The target is a bacterial dinitrogenase iron-molybdenum cofactor biosynthesis protein, or possibly one domain of it.

Target sequence: MKICITSQGNNLDSEIDPRFGRCKYFIFVDKDGLEFEAIQNPNVEARGGAGIQSGQLVAGREVEAVLTGNVGPNAFETLKAANIDVITGLSGTVKEAIARYKKGEFEVTQGPSVSSKFGLPS

Starting binder, a nanobody: QVQLQESGGGLVQAGGSLRLSCAVSGSIEDIIEVDWYRQAPGKQRELVASLIIGLPAEYADSVKGRFTITRDNAKNTVYLQMNSLKPEDTAVYYCHAYVVLSIRRGRLGEYWGQGTQVTVSS

A model of the two together, with the target as the first chain:
């Protein structure tokens, strides 16, 4: 199984993108290092529904977890419906996120990090 | 090829100290996690100390305050300082590392050393 990390670039030294729906890249990787793929997010400039569209994109790629800074309610519900764990509050580099995930140094988010009445998720 | 070589084990009286070393050799671009595990006869291997980039060192409760993990980046060497040793610390100690083989290609590797025996007499 793979994990998905939202990233500002396409390699292991890249910084985590704090936004889920409009991140620059999705990085898909297994923790054993056998597979690594970075894709540019087609939804970065979506006029609306970026959280849902990015959630559907990630759900279609057989991931067990998403590692990101923040997630909004629509993205969270999309990922939850696909049985994908959501890990928020991450910063630093892609390789640091992989290490934290492998070690279990995280908490799975039980709900969205922002509510719809205060703004849109990033 | 990547290799981990432990050293510094031996026989010591209870209350004594030992310093274990783990030298990492071969073509690597970074070390993202180094751990010390131990395995006593008839028991499962257990994590003793862990050093992950971007996080503080972590220790098993049984060794907290007595053991210290450190890293010398210039030598690609990791140490485990073991103070106030007890007979229950007797075990084979293994170094484990999670490394970056290629940042650009996203290649990771996981390696174990062969182990070094620590024997604490009462």
């Amino acid at each position: 199984m793979k994990i998905c990390i939202t990233s500002q670039g396409n390699n292991l030294d890249s910084e985590i993108d704090p936004r889920f729906g409009r991140c620059k890249y999705f990085i898909f990787v297994d923790k054993d290092g056998l597979e690594f793929e970075a894709i540019q997010n087609p939804n970065v400039e979506a006029r609306g529904g970026a959280g849902i569209q990015s959630g559907q994109l990630v759900a279609g790629r057989e991931v067990e977890a998403v590692l990101t800074g923040n997630v909004g309610p629509n993205a969270f519900e999309t990922l939850k419906a696909a049985n994908i764990d959501v890990i928020t509050g991450l910063s630093g580099t892609v390789k640091e996120a992989i290490a934290r995930y492998k070690k279990g140094e995280f908490e799975v988010t039980q709900g969205p990090s922002v509510s719809s009445k205060f703004g849109l998720p990033s | 090829q990547v290799q981990l070589q432990e050293s510094g084990g031996g026989l010591v009286q209870a209350g004594g100290s030992l310093r274990l070393s783990c030298a990492v050799s071969g073509s690597i671009e970074d070390i993202i996690e180094v751990d010390w595990y131990r395995q006593a006869p008839g028991k499962q291997r257990e994590l003793v100390a862990s050093l992950i980039i971007g996080l503080p060192a972590e220790y098993a409760d049984s060794v907290k305050g007595r053991f210290t993990i450190t890293r010398d980046n210039a030598k690609n060497t990791v140490y485990l300082q073991m103070n106030s040793l007890k007979p229950e610390d007797t075990a084979v100690y293994y170094c484990h590392a999670y490394v970056v083989l290629s940042i650009r290609r996203g290649r990771l590797g996981e390696y174990w050393g062969q182990g070094t025996q620590v024997t604490v007499s009462s």

Numbering is sequential along each chain, without an antibody scheme. The site spans the target's helical Lys95 to Lys103, nearby Glu105, the Asn10 to Asp13 loop, and strand residues Val29, Leu34 and Phe36. All structures and binding effects here are computed, not measured.

## Variant 1: S102R

S102R greatly reduces predicted binding. The binder's Ser102, in CDR3, only grazes target Leu12, and with arginine there is no reliable pose. The larger side chain may disturb the loop, but the contacts cannot say.

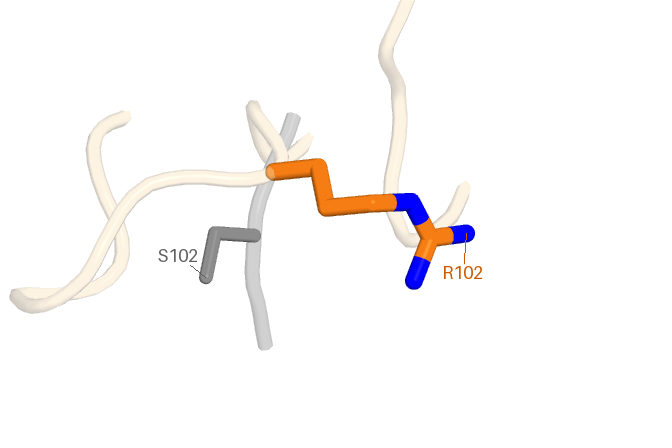
S102R, with no target residue near enough to draw; close-ups show old side chains in gray, new ones in orange and target residues in blue. Throughout, dashed lines are the polar contacts of just the one model drawn; the description keeps to bonds found in a majority of the models.

## Variant 2: Y98L+L108M

Y98L+L108M is a better predicted binder and becomes the running best. In CDR3, Tyr98 hydrogen-bonds to the target's Lys31 backbone and lies against its Ile98 and Lys102; leucine keeps only Lys102. Met108 retains leucine's contacts with target Leu12, Gly33 and Ile98, and binder Glu33 gains packing against target Lys103. Flexible methionine may fit the hydrophobic patch better, but neither mutation is tested alone.

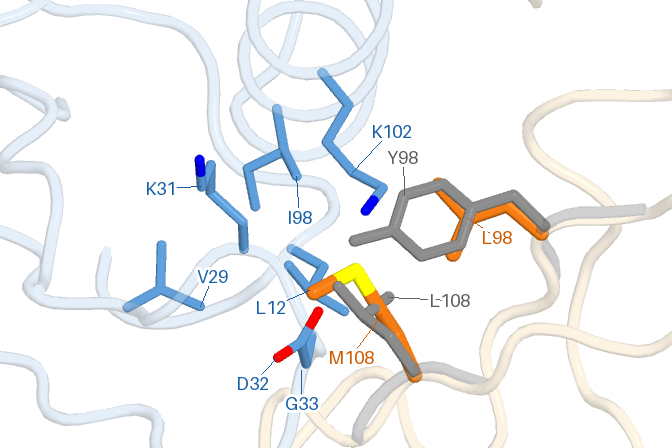
Y98L+L108M near target Leu12, Lys31, Gly33, Ile98 and Lys102.

## Variant 3: S102A+E110S

With S102A+E110S, computed binding goes down sharply. No dependable pose emerges. In CDR3, serine cannot reproduce Glu110's salt bridge to target Lys102, a plausible cost, though the loss of binder Ser102's hydroxyl may also matter.

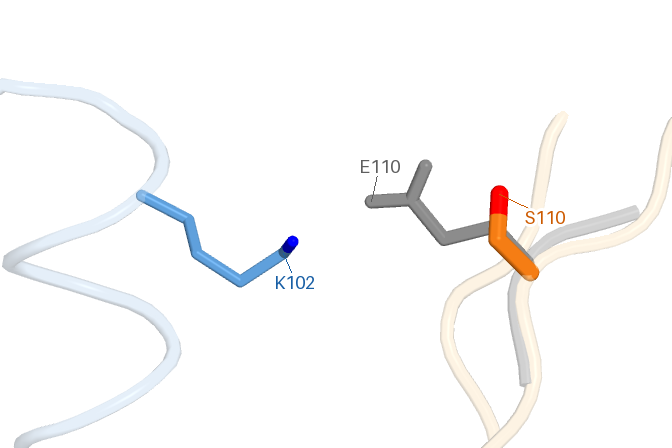
E110S beside target Lys102.

## Variant 4: P56I

P56I underperforms badly in silico. Pro56, in the binder's CDR2, has no consistent target contact, yet the variant cannot be placed with confidence. Proline restricts the backbone, so it may hold neighboring binder residues in position.

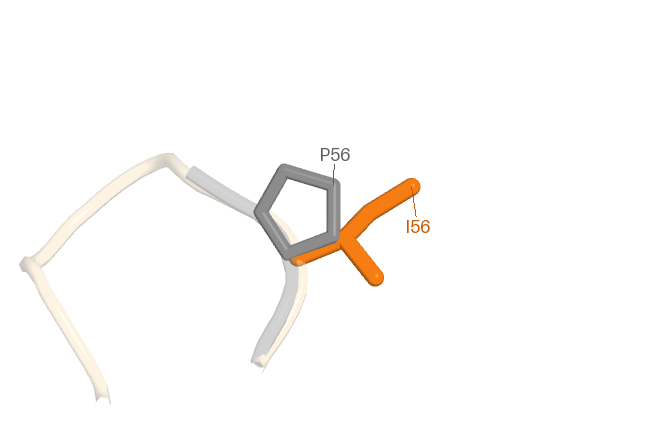
P56I overlaid on the running best's pose, with no target residue near enough to draw.

## Variant 5: I53P+G106N

The modelled interaction gets much weaker with I53P+G106N. The binder's Ile53 (CDR2) rests against target Glu96, while its Gly106 (CDR3) brushes target Leu12, Gly33 and Phe36. The variant has no trustworthy pose. Adding a proline or removing a glycine could each distort a loop.

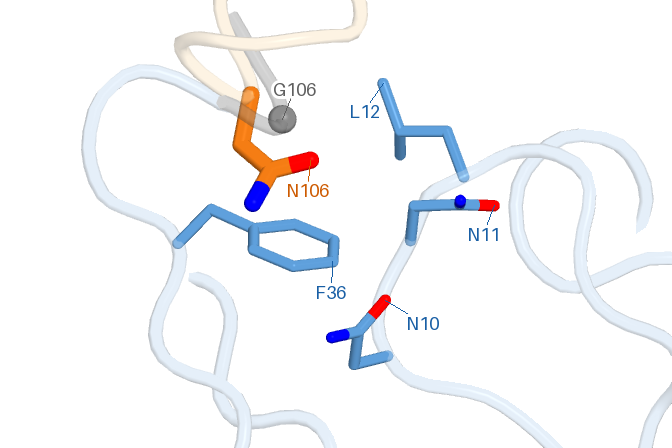
G106N near target Asn10, Asn11, Leu12 and Phe36.

## Variant 6: L55E+M108Y

L55E+M108Y is a far poorer predicted binder. Binder Leu55 (CDR2) lies along target Arg100, and binder Met108 covers target Leu12, Gly33 and Ile98. No convincing pose remains. Glutamate might be repelled by target Glu105, or tyrosine might be too bulky for the patch.

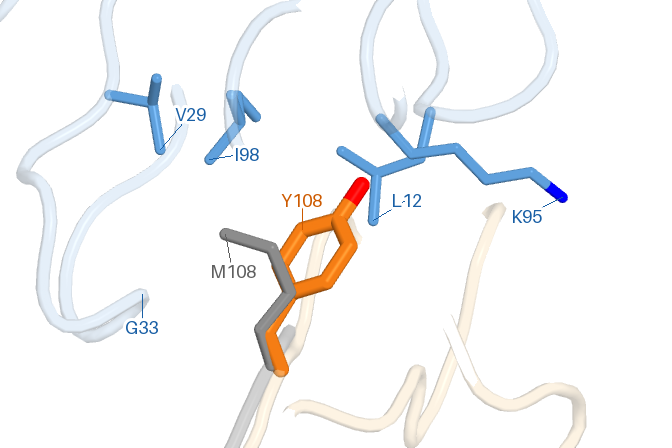
M108Y overlaid on the running best's pose, near target Leu12, Val29, Gly33 and Ile98.

## Variant 7: S50Q+S102V

Predicted binding is greatly reduced by S50Q+S102V. Binder Ser50 (CDR2) hydrogen-bonds to target Lys103, and binder Ser102 skims target Leu12. The variant's pose is too uncertain to interpret. Both replacements add bulk, and either could cause crowding.

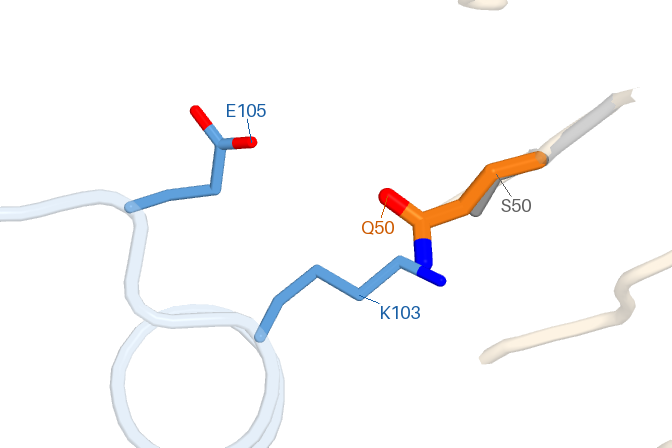
S50Q overlaid on the running best's pose, near target Lys103 and Glu105.

## Variant 8: E33D

E33D outperforms the running best in silico and replaces it. At this CDR1 position, glutamate and aspartate both sit against target Lys103 and form a salt bridge with it. The contacts do not explain the gain, though the shorter acid may make the same pairing with less flexibility to lose.

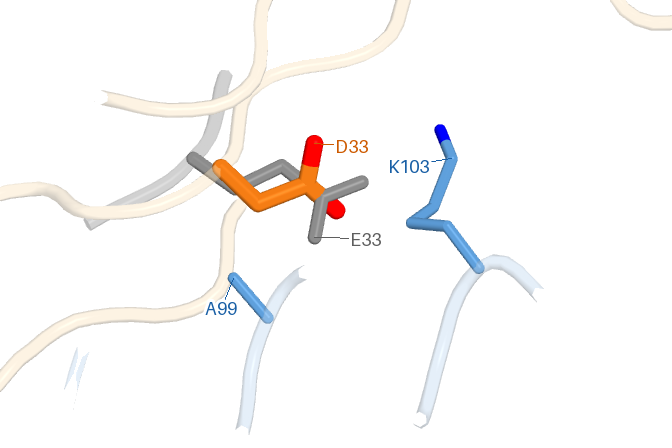
E33D near target Ala99 and Lys103.

## Variant 9: S50P+M108E

Computed binding goes down steeply with S50P+M108E. In the running best, Ser50 now only grazes target Lys103, while Met108 contacts target Leu12 and Ile98. The variant finds no reliable pose. A charge probably suits that hydrophobic patch poorly, but proline could also disrupt the binder's backbone.

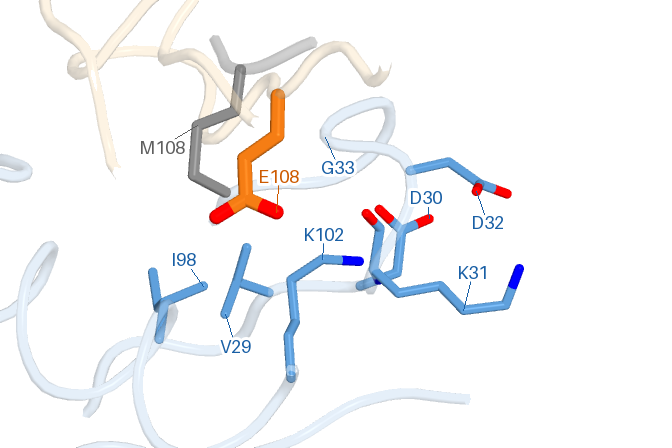
M108E overlaid on the running best's pose, near target Val29, Asp32, Ile98 and Lys102.

## Variant 10: I53D

I53D is a poorer predicted binder. Isoleucine's packing against target Glu96 gives way to two negative charges close together, a likely penalty. Binder Ile52 picks up target Arg100, while binder Leu55 loses target Glu105.

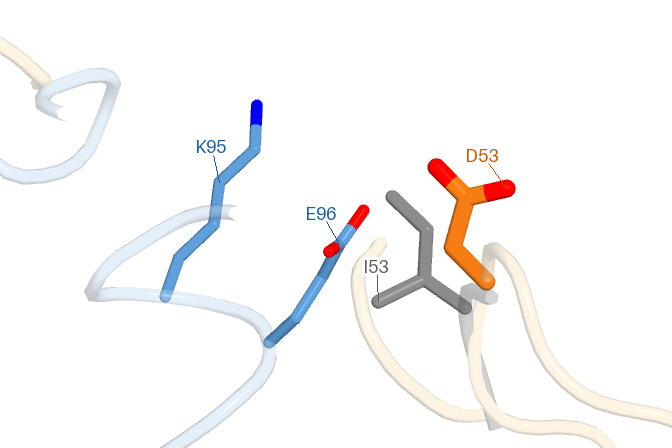
I53D near target Lys95 and Glu96.

## Variant 11: R107N

Predicted binding is improved by R107N, which becomes the running best. Arg107, in the binder's CDR3, lightly touches target Leu12, Gly33 and Leu34; asparagine brushes only Leu12. No new contact accounts for the gain. Shedding a long, charged side chain with no partner may help.

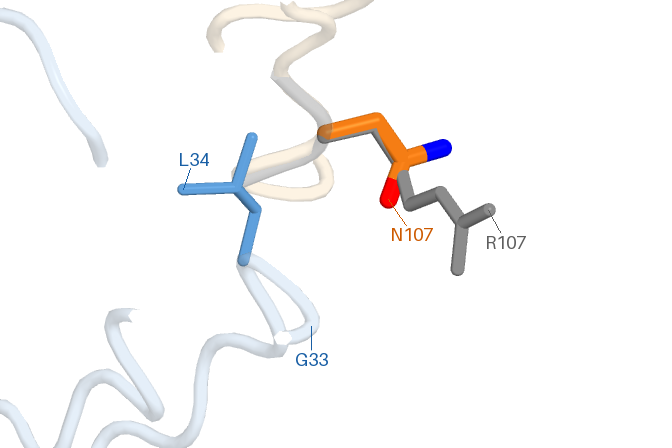
R107N near target Gly33 and Leu34.

## Variant 12: I53D

I53D, now in the Asn107 background, makes the modelled interaction much weaker. This time aspartate forms a salt bridge with target Lys95, but again gives up isoleucine's packing against target Glu96. The binder's Ile52 shifts from target Glu105 toward Glu96 and Arg100, its Ile32 and Asp33 lose packing, and its Asp30 nears the like-charged target Asp13. A new ion pair apparently cannot repay the disturbed fit.

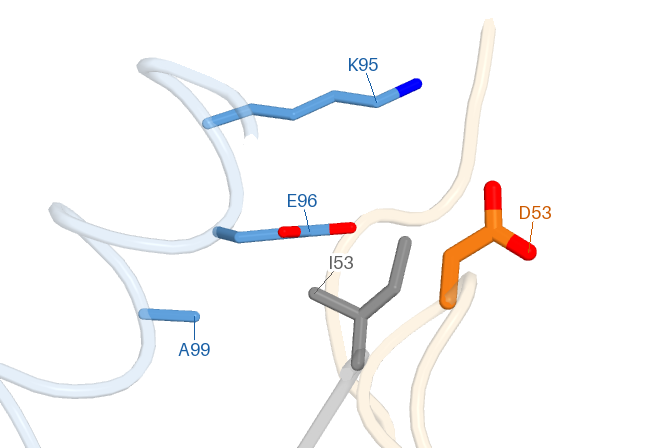
I53D near target Lys95, Glu96 and Ala99.

## Variant 13: P56I

P56I, repeated on the current running best, greatly reduces predicted binding. Binder Pro56 still has no regular partner on the target, and isoleucine again leaves the pose unresolved. This supports a role for proline in shaping CDR2.

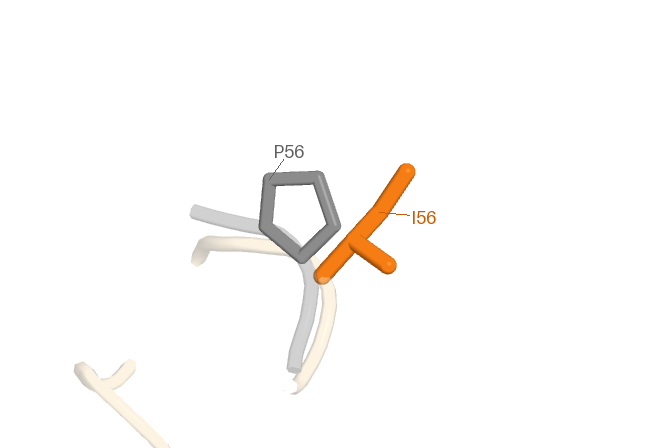
P56I overlaid on the running best's pose, with no target residue near enough to draw.

## Variant 14: L55K

L55K leaves predicted binding essentially unchanged, and the running best stands. Lysine keeps leucine's packing against target Arg100 and Glu105 and adds a salt bridge to Glu105, while binder Ser50 regains its hydrogen bond to target Lys103. Lysine's hydrocarbon stem seems to substitute for leucine, with the ion pair perhaps offset by desolvation or by the neighboring arginine's charge.

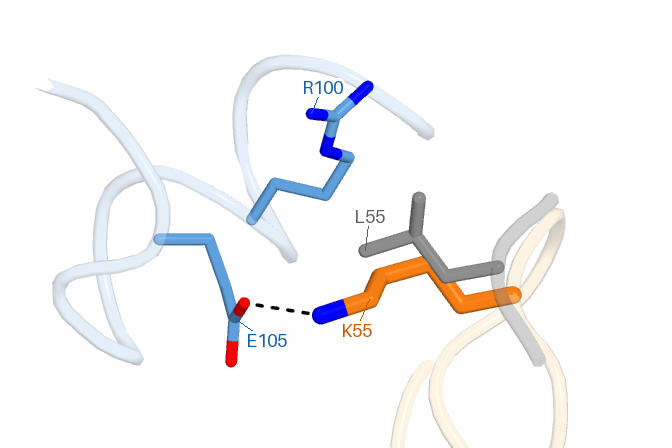
L55K near target Arg100 and Glu105.

## Variant 15: I52E

I52E underperforms by a wide margin in silico. Binder Ile52, in CDR2, nestles against target Ala99, Lys103 and Glu105. Glutamate keeps Ala99 and forms a salt bridge with target Arg100, but loses the other packing and sits near Glu105's negative charge. The binder's Ser50 and Ile53 backbone gain hydrogen bonds, while its Ile32, Leu55 and Ile103 lose packing. Nonpolar coverage seems worth more here than added polar bonds.

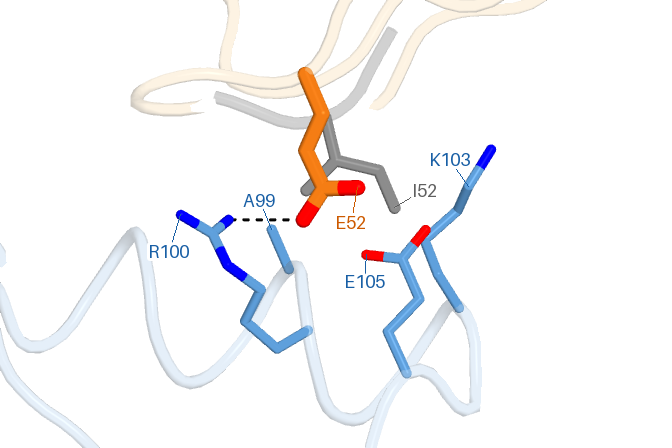
I52E among target Ala99, Arg100, Lys103 and Glu105.

## Variant 16: I32A+E110Y

I32A+E110Y is a much poorer predicted binder. In CDR1, alanine keeps Ile32's contact with target Lys95 but no longer reaches Ala99. Binder Tyr110 leans on target Lys102 without glutamate's salt bridge. The binder's Ile53, Leu55 and Leu98 also lose packing, despite gains at its Ser50 and Ile52. Either mutation could be responsible.

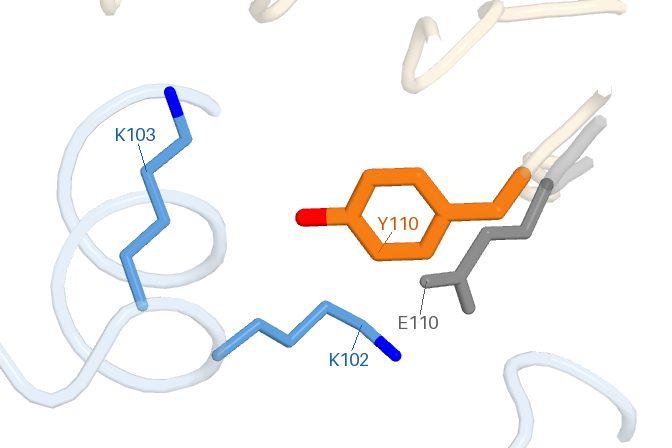
E110Y near target Lys102 and Lys103.

## The final design

The overall best carries E33D+Y98L+R107N+L108M. It is a far better predicted binder than the start, with a moderately confident modelled interface.

Final sequence: QVQLQESGGGLVQAGGSLRLSCAVSGSIEDIIDVDWYRQAPGKQRELVASLIIGLPAEYADSVKGRFTITRDNAKNTVYLQMNSLKPEDTAVYYCHALVVLSIRRGNMGEYWGQGTQVTVSS

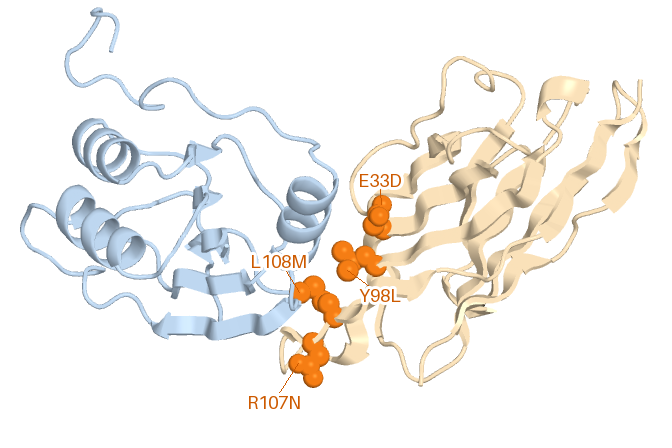
The final complex, with the target in pale blue, the binder in pale orange and side chains that differ from the start as orange spheres.

## What this target wants

The predictions favor acids facing the target's helical lysines: binder Asp30 for Lys95, Asp33 and Asp35 for Lys103, and Glu110 for Lys102. At binder position 33, aspartate is preferred to glutamate.

They also favor nonpolar side chains along that helix: binder Ile32 against target Lys95 and Ala99, Ile52 against Ala99, Lys103 and Glu105, Ile53 against Glu96, and Leu98 against Lys102. Binder position 55 accepts leucine or lysine. Around target Leu12, the binder's Val100, Ile103 and Met108 provide hydrophobic cover, with Ile103 adding a backbone hydrogen bond. At peripheral binder position 107, asparagine is preferred to arginine.

The predictions disfavor acids at binder positions 52 and 53, even when they form salt bridges, as well as isoleucine for Pro56 and arginine for Ser102. Replacements of binder Ile32, Ser50, Gly106 and Glu110, and tyrosine or glutamate at 108, fare badly but appear only in pairs, so their individual costs remain uncertain.